Side-chain edits to an antibody Fv modelled against ribonuclease VapC9

The starting design was an antibody Fv modelled with its CDR-H3 along a strand of ribonuclease VapC9, and its CDR-H1 and CDR-H2 against a neighbouring loop and helix. All structures and effects on binding were computed from a prediction model's assessment of the interface, and none was measured.

Target sequence: MTYAILDTNFILSCIRKKIDFFNDIKMMGLKIIIPIQVLDEVRRLSMTAKGKFKDEARLALSLMEKNEFKRVDLYMKNVDNGIVKIAEDNRSYIVATLDREIKNKIKNRKLVIRGEKELEIV

Starting design: VH: EVQLVESGGGLVQPGGSLRLSCVASGLNFYGYPVSWVRQAPGKGLEWVSAISGDGSTTYYSDSVKGRFTISRDSSMNTLYLQMDSLRVEDTAVYFCARHSPVIYDKYGIPTLYLKYWGQGTLVTVSS VL: QSVVTQPPSVSAAPGQKVTISCSGGSFSSGKFYVSWYQQLPGTAPKLLIYDNDTRASGIPDRFSGSKSGTSATLDITGLQTGDEADYYCGTADYSSLRWVFGGGTKLTVL

Computed backbone of the complex, before any changes:
């Protein structure tokens, strides 16, 4: 069983594009892990962000309450650096990120949004 | 290649002290819990101590609490075990082991495992 | 406090199957993830299985793990003489990240 590790911008972009990423990733045969630091960031945005970004964060939290996933402690405040580090040390993890810098720093397979509504492993 | 190499073992009298070191190469300890595990001659594995991935929390077995101190250096490549007030029953091979990432399921149950092991250093406490 | 129990020894002929169990202690709640370790004579332990049933990289599929209620099991099929070793289960306490090992099982291949 292979893990997909999700960053904040991937989650929020899926929400914005109305992609059911929990179901789609499960149907790919992957288990979802979300860094505790990503959860904290989404929770903070749900309370402090403005406009649509706040609404997206609140919807993300609501979906997390309804769906199964595992949490990982990065032991780092900088989420991007933490994701790069854990991905480098765990080559089987698939990294779900929109961030070009993260993508360029790791050799792991990536989970990306293709077109408007599809997820693809590359 | 990942390697963990322990050092600092030796012969010591009861009541004495030793400081063990574990040096990592190919990976470092940053972001991962790290443990000391010991094995007395002819006996099974016994977990001794661990330090959290950010170094903020230390854990000890009841058999060593108050006598042993785990720490690591700022470079995150070296783990230490300061062993004070040593007893004959502390005689063992001491292994350094780096954990997997700490993962919690939806119920908060942790999954972690001891992924990388060193080859051990022998501590002999004899009167 | 509670002791994690493994059979002290198991044996079988080459090509056969053995089963090693862990129970008691932290396993008694049924709320655990187990990992299994092989220790060949004179060497450091090596990870075989993690997350109850996931093989570590490079471990052949004749090694398998499972969980049933309050018990964890390591199965080894197609026994080879090179499998003679001590085998340990381990788990973390979910509330404190403290670690515990079972007492170990010596496997003899006859």
């Amino acid at each position: 069983m292979t893990y997909a590790i999700l960053d904040t911008n991937f989650i929020l972009s899926c929400i914005r594009k109305k992609i059911d990423f929990f179901n789609d990733i499960k149907m790919m045969g992957l288990k979802i892990i979300i860094p505790i630091q990503v959860l904290d960031e989404v929770r903070r945005l749900s309370m402090t962000a403005k406009g649509k970004f706040k609404d997206e964060a609140r919807l993300a939290l609501s979906l997390m309450e309804k769906n199964e996933f595992k949490r990982v402690d990065l032991y780092m405040k900088n989420v991007d650096n933490g994701i790069v580090k854990i991905a480098e040390d765990n080559r089987s993890y698939i990294v779900a990120t929109l961030d070009r810098e993260i993508k360029n720093k790791i050799k792991n397979r990536k989970l990306v949004i293709r077109g408007e509504k599809e997820l693809e492993i590359v | 290649e990942v390697q963990l190499v322990e050092s600092g073992g030796g012969l010591v009298q009861p009541g004495g002290s030793l400081r063990l070191s574990c040096v990592a190469s190919g990976l470092n300890f940053y972001g991962y819990p790290v443990s000391w595990v010991r094995q007395a001659p002819g006996k099974g594995l016994e977990w001794v101590s661990a330090i959290s991935g950010d170094g903020s929390t230390t854990y000890y077995s009841d058999s060593v609490k108050g006598r042993f101190t785990i720490s690591r250096d700022s470079s995150m490549n070296t783990l230490y075990l300061q062993m004070d007030s040593l007893r004959v029953e502390d005689t063992a091979v001491y292994f350094c082991a780096r954990h997997s990432p700490v993962i919690y399921d939806k119920y908060g149950i942790p999954t972690l495992y001891l992924k990388y092991w060193g080859q051990g250093t022998l501590v002999t406490v004899s009167s | 406090q509670s002791v994690v129990t493994q059979p002290p020894s198991v044996s079988a002929a080459p090509g056969q199957k053995v089963t090693i169990s862990c129970s008691g202690g932290s396993f008694s709640s049924g709320k655990f993830y187990v990992s299994w370790y092989q220790q060949l004579p004179g060497t450091a332990p090596k990870l075989l299985i993690y997350d109850n049933d996931t093989r570590a990289s490079g471990i052949p599929d004749r090694f398998s793990g499972s969980k049933s209620g309050t018990s964890a099991t390591l199965d080894i099929t197609g026994l080879q003489t090179g499998d003679e070793a001590d085998y340990y289960c381990g788990t973390a306490d979910y509330s404190s990240l403290r670690w515990v090992f079972g007492g170990g099982t010596k496997l003899t291949v006859l």

Numbering is sequential along each chain; binder residues are marked VH or VL, and unmarked residues are the target's. In CDR-H3, VH V102 and VH Y104 made backbone hydrogen bonds to D73 and R71, while VH I103 lay on K70 and V72. VH N28 and VH Y32 hydrogen-bonded to helix residues K85 and D89, respectively, and VL D51 to Y3.

The first mutant, VH G31Y + VH P33V, was inferior to the start by the score. Where glycine had only grazed L74 and Y75, tyrosine packed against Y75, M76 and K85. However, valine gave up most of the proline's contact with Y75, and VH N28 lost its bond to K85. These losses may have outweighed the added packing.

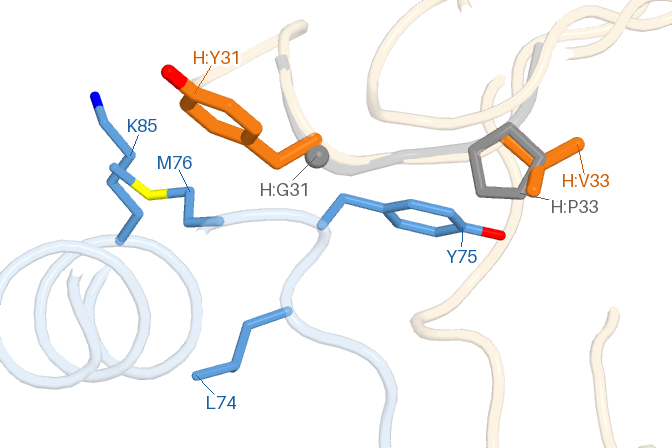
VH G31Y + VH P33V near L74, Y75, M76 and K85, with old side chains gray, new ones orange and target residues blue. These views use one predicted model apiece and draw its polar contacts as dashes; only those that persist from model to model count as bonds in the text.

With VH Y30G + VH G53A, predicted affinity was essentially unchanged. Position 30 traded packing on M76 for a backbone hydrogen bond to K85, and the alanine's methyl group settled against Y75. The VH N28 bond and the VH V102 contacts disappeared, so gains and losses perhaps cancelled. The start remained the running best.

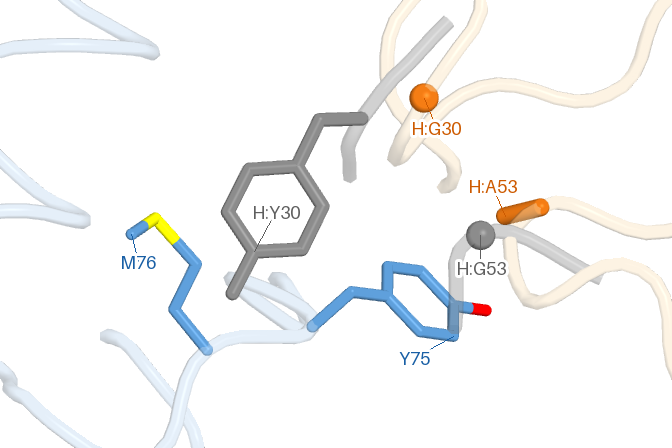
VH Y30G + VH G53A beside Y75 and M76.

VH Y32L + VH Y104K had a strongly negative predicted effect, and the complex could not be placed reliably. Leucine cannot reproduce the hydrogen bond from VH Y32 to D89. Lysine replaced a ring that had rested on I36 and R71, plausibly bringing like charges together. Either edit could have been responsible.

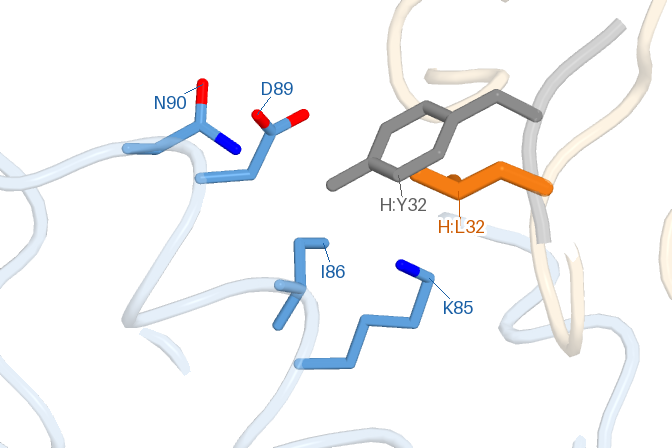
VH Y32L with K85, I86, D89 and N90.

VH G31Y + VH I103L + VH G108N increased predicted affinity and became the running best. The tyrosine again covered Y75, M76 and K85. Leucine kept the isoleucine's contacts with K70 and V72 and also reached Y3 and I33, suggesting that branching farther from the backbone suited this largely hydrophobic patch. Asparagine hydrogen-bonded to R71, which glycine had scarcely met. VH T111 and VL Y33 also gained packing on K70, and VL T54 a bond to K31, although VH N28 and VH V102 lost contacts. No edit could be credited alone.

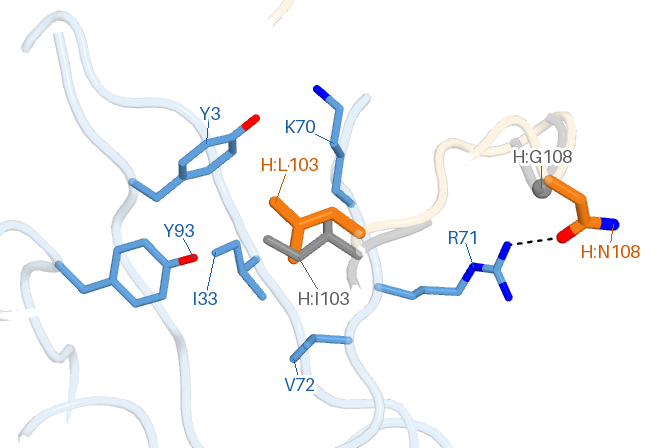
VH I103L + VH G108N among Y3, I33, K70, R71, V72 and Y93.

Adding VH K106R + VL T54D was computed to be favorable, and both edits were carried forward. In CDR-L2, aspartate turned the threonine's hydrogen bond with K31 into a salt bridge, kept the packing on M1 and bonded to its backbone. Arginine lost the lysine's salt bridge to E68 and only brushed E65, E68 and F69, making the aspartate the likelier source of the gain.

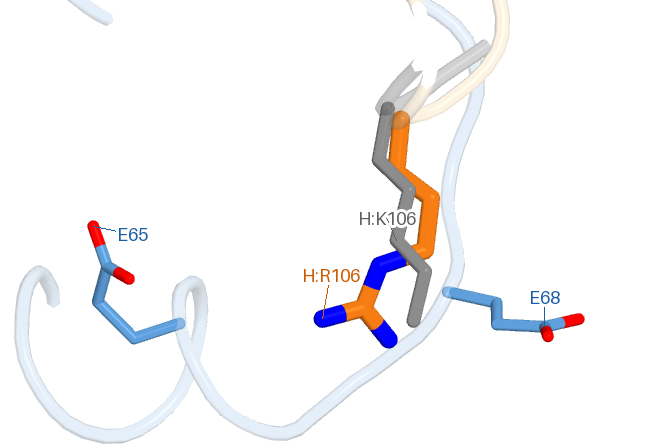
VH K106R near E65 and E68.

Predicted affinity decreased sharply with VH L103A + VL Y50T + VL D51L, which yielded no dependable binding geometry. Alanine is too short to cover the leucine's patch, and leucine at VL 51 could neither hydrogen-bond to Y3 nor pair with K31 as aspartate had. These seem likelier causes than the edit to framework residue VL Y50, which had hardly touched M1.

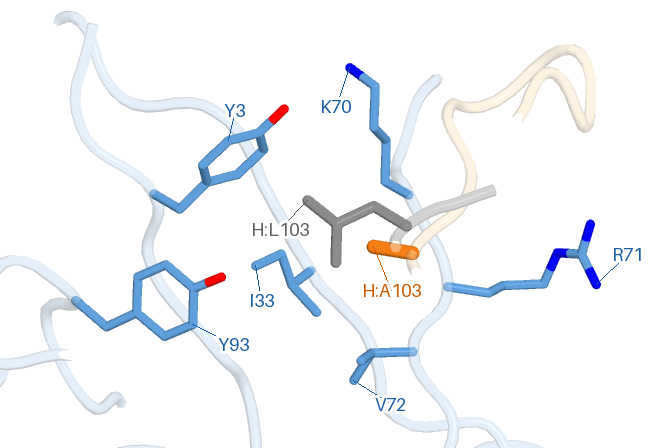
VH L103A, laid onto the earlier design's pose, with Y3, I33, K70, R71, V72 and Y93.

VH Y30L + VH D105L + VL D54N was far inferior by the score, and its placement was uncertain. The edits removed a ring lying on K85 and the charge paired with K31. VH D105 had bonded to R71 through its backbone, so any harm from leucine there may have come through loop shape or lost negative charge.

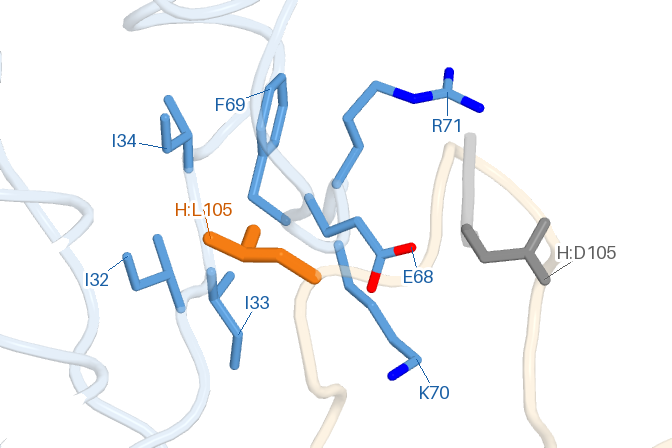
VH D105L, laid onto the earlier design's pose, near I32, I33, I34 and E68 to R71.

VH V102N + VH N108D was computed to be highly unfavorable. Asparagine at 102, like valine, only skimmed R71 and V72, while aspartate converted the hydrogen bond with R71 into a salt bridge. VH D105 gained packing on K70, and VH K115 lost its bond to N90. These contacts do not explain so large a decline.

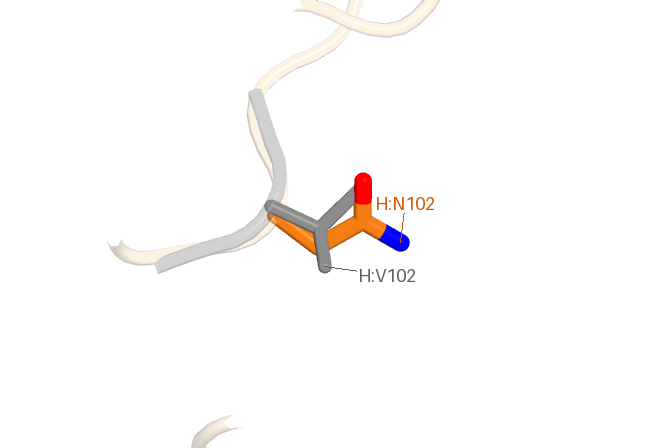
VH V102N, with no target residue close enough to be drawn.

The predicted effect of VH P101T + VL D51Q was negative. Threonine replaced the proline's packing on I86 and N90 with a hydrogen bond to N90, and VH Y32 and VH K115 lost their bonds to that residue. Glutamine still bonded to Y3, but neither it nor VL D54 formed a salt bridge with K31. The new polar contact apparently did not repay the lost packing and charge pairing.

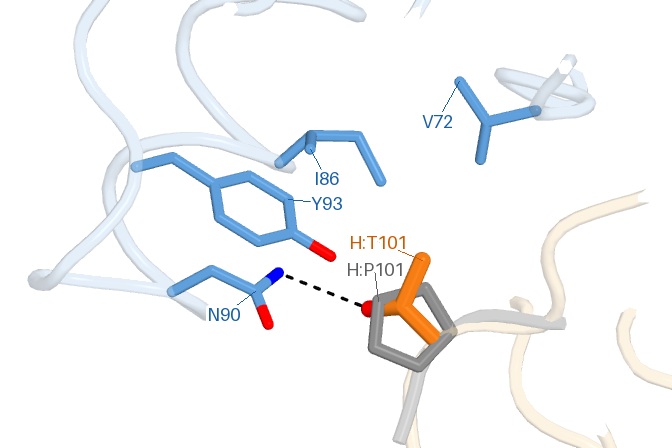
VH P101T with V72, I86, N90 and Y93.

For VH L103T + VH K115Y, predicted affinity decreased greatly. The smaller, polar threonine held K70 and V72 but no longer reached Y3 or I33, probably leaving the patch underfilled. Tyrosine found no lasting contact to replace the lysine's bond to N90, although VL D51 gained a salt bridge with K70.

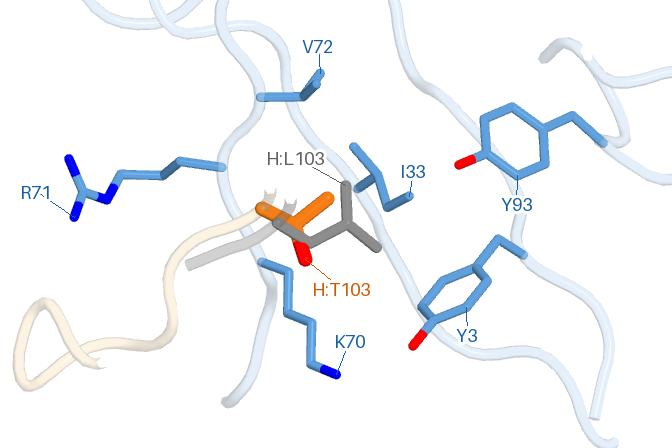
VH L103T facing Y3, I33, K70, R71, V72 and Y93.

VH P33V + VH D54S was superior by the score and became the running best. By now position 33 had no stable target contact as either proline or valine, and serine packed on Y75 as aspartate had. VH N28 regained its bond to K85, while VH K115 lost its bond to N90. Removing a charge beside an aromatic ring may have helped, but the contacts give no clear explanation. VH P33V had earlier belonged to an inferior mutant, so a group's outcome was a poor guide to its individual edits.

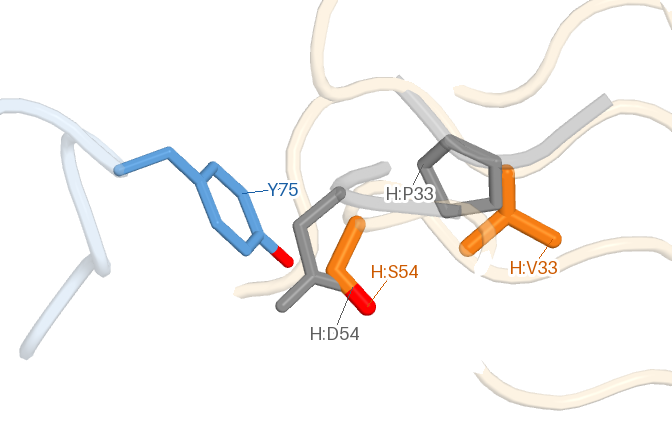
VH D54S + VH P33V with Y75.

VH G53F + VH D105A had a large negative predicted effect, leaving the Fv without a trustworthy position. Phenylalanine may have crowded a site where glycine had lain close to Y75 and alanine had been tolerated. Alanine at 105 could in principle keep the backbone bond to R71, but lacked the aspartate's carboxylate.

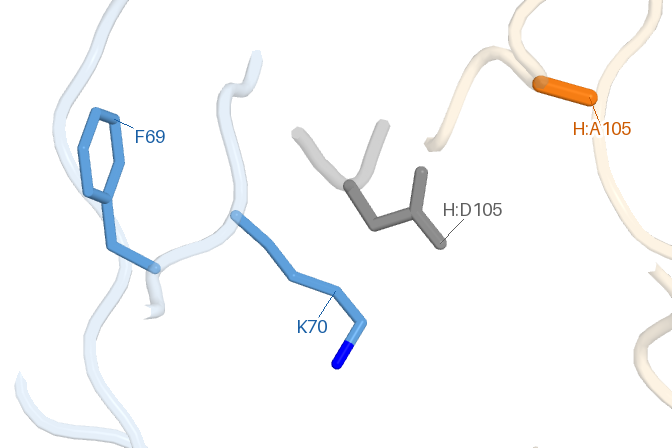
VH D105A, laid onto the earlier design's pose, beside F69 and K70.

VH D105E + VL D51S was also computed to be very unfavorable, with no convincing arrangement of the complex. Glutamate preserved the charge of the residue bonded to R71 but lengthened it, while serine shortened and neutralized the partner of Y3. Keeping an acid at VH 105 was thus not enough in this combination.

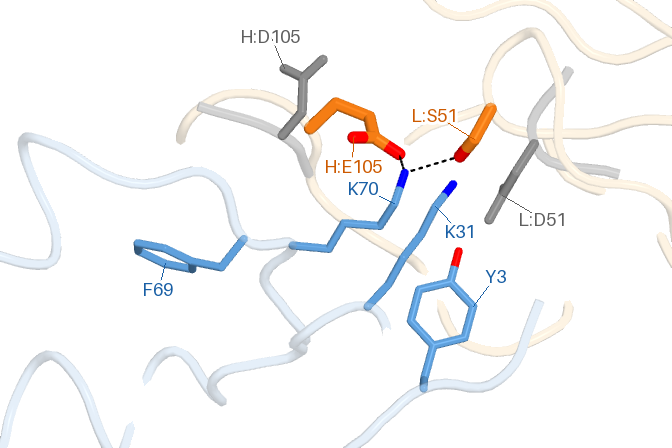
VH D105E + VL D51S with Y3, K31, F69 and K70.

Predicted affinity decreased with VH Y32W + VH L103V + VL Y50M. Tryptophan packed on K85 and D89 but lost the tyrosine's hydrogen bonds to D89 and N90. Valine kept I33, K70 and V72 but fell short of Y3, and methionine lost the faint contact with M1. VH Y31 and VH S54 also left Y75. New contacts, including a salt bridge from VH R98 to D89, apparently did not compensate.

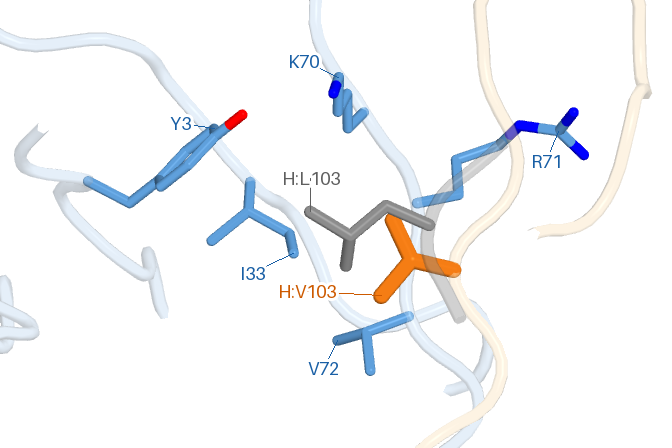
VH L103V with Y3, I33, K70, R71 and V72.

VH Y104D + VL D54M was much inferior by the score and could not be positioned with confidence. Methionine removed the charge paired with K31. VH Y104 had bonded to R71 backbone to backbone, so aspartate may have acted indirectly, perhaps by unsettling the loop.

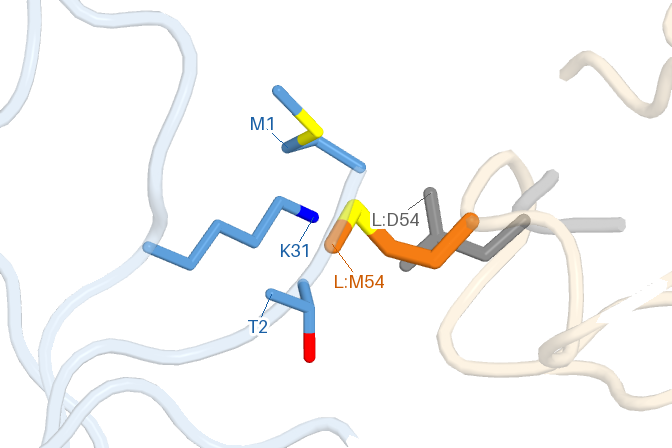
VL D54M near M1, T2 and K31.

The predicted effect of VH Y32N + VH L103F + VH Y104F was strongly negative. The short asparagine barely reached D89 and N90, to which tyrosine had bonded. Phenylalanine at 103 exchanged Y3 for Y93, while that at 104 preserved the backbone bond to R71. VH Y31 shifted from M76 toward L74 and I86, and VH N28 released K85. A weaker hold on the helix may have contributed.

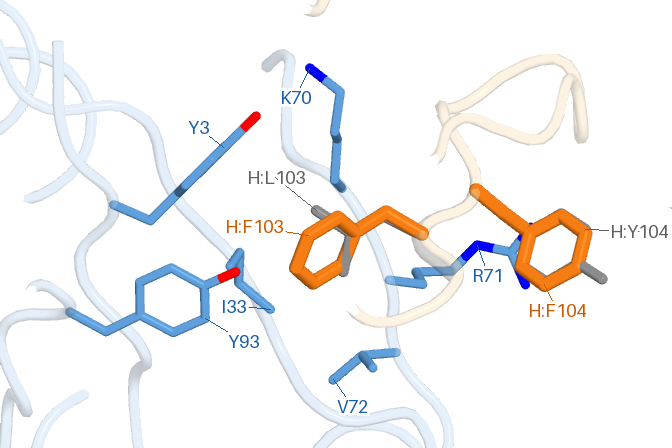
VH L103F + VH Y104F among Y3, I33, K70, R71, V72 and Y93.

The best design overall carried VH G31Y + VH P33V + VH D54S + VH I103L + VH K106R + VH G108N + VL T54D. It was far superior to the start by the score, with a confidently modelled interface in which VH R106 now paired with E68 and bonded to the backbone of E65.

Final design: VH: EVQLVESGGGLVQPGGSLRLSCVASGLNFYYYVVSWVRQAPGKGLEWVSAISGSGSTTYYSDSVKGRFTISRDSSMNTLYLQMDSLRVEDTAVYFCARHSPVLYDRYNIPTLYLKYWGQGTLVTVSS VL: QSVVTQPPSVSAAPGQKVTISCSGGSFSSGKFYVSWYQQLPGTAPKLLIYDNDDRASGIPDRFSGSKSGTSATLDITGLQTGDEADYYCGTADYSSLRWVFGGGTKLTVL

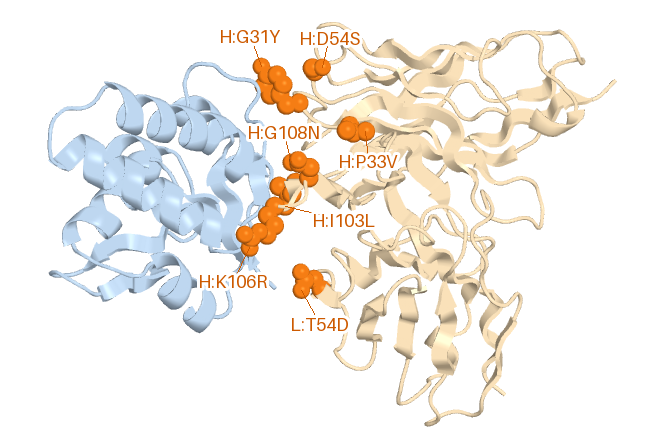
The final complex, with the target pale blue, the binder pale orange and side chains that differ from the start as orange spheres.

Because edits always came in groups, the preferences at single positions remain inferences. Along the target strand, the predictions favor leucine at VH 103 to span Y3, I33, K70 and V72, with VH Y104 and VH D105 holding R71 through their backbones and a neutral amide at VH 108 bonding to it. On the helix and adjoining loop, they favor tyrosine at VH 31 over Y75, M76 and K85, a tyrosine hydroxyl at VH 32 for D89 and N90, proline at VH 101 against I86, and small residues at VH 53 and VH 54. At the margins, they favor aspartates at VL 51 and VL 54 for Y3 and K31, and a basic residue at VH 106 for E68. They argue against shrinking or enlarging VH L103, replacing VH Y32 or VH D105, putting a charge at VH 104, neutralizing the CDR-L2 aspartates, or assuming that a new salt bridge will raise predicted affinity.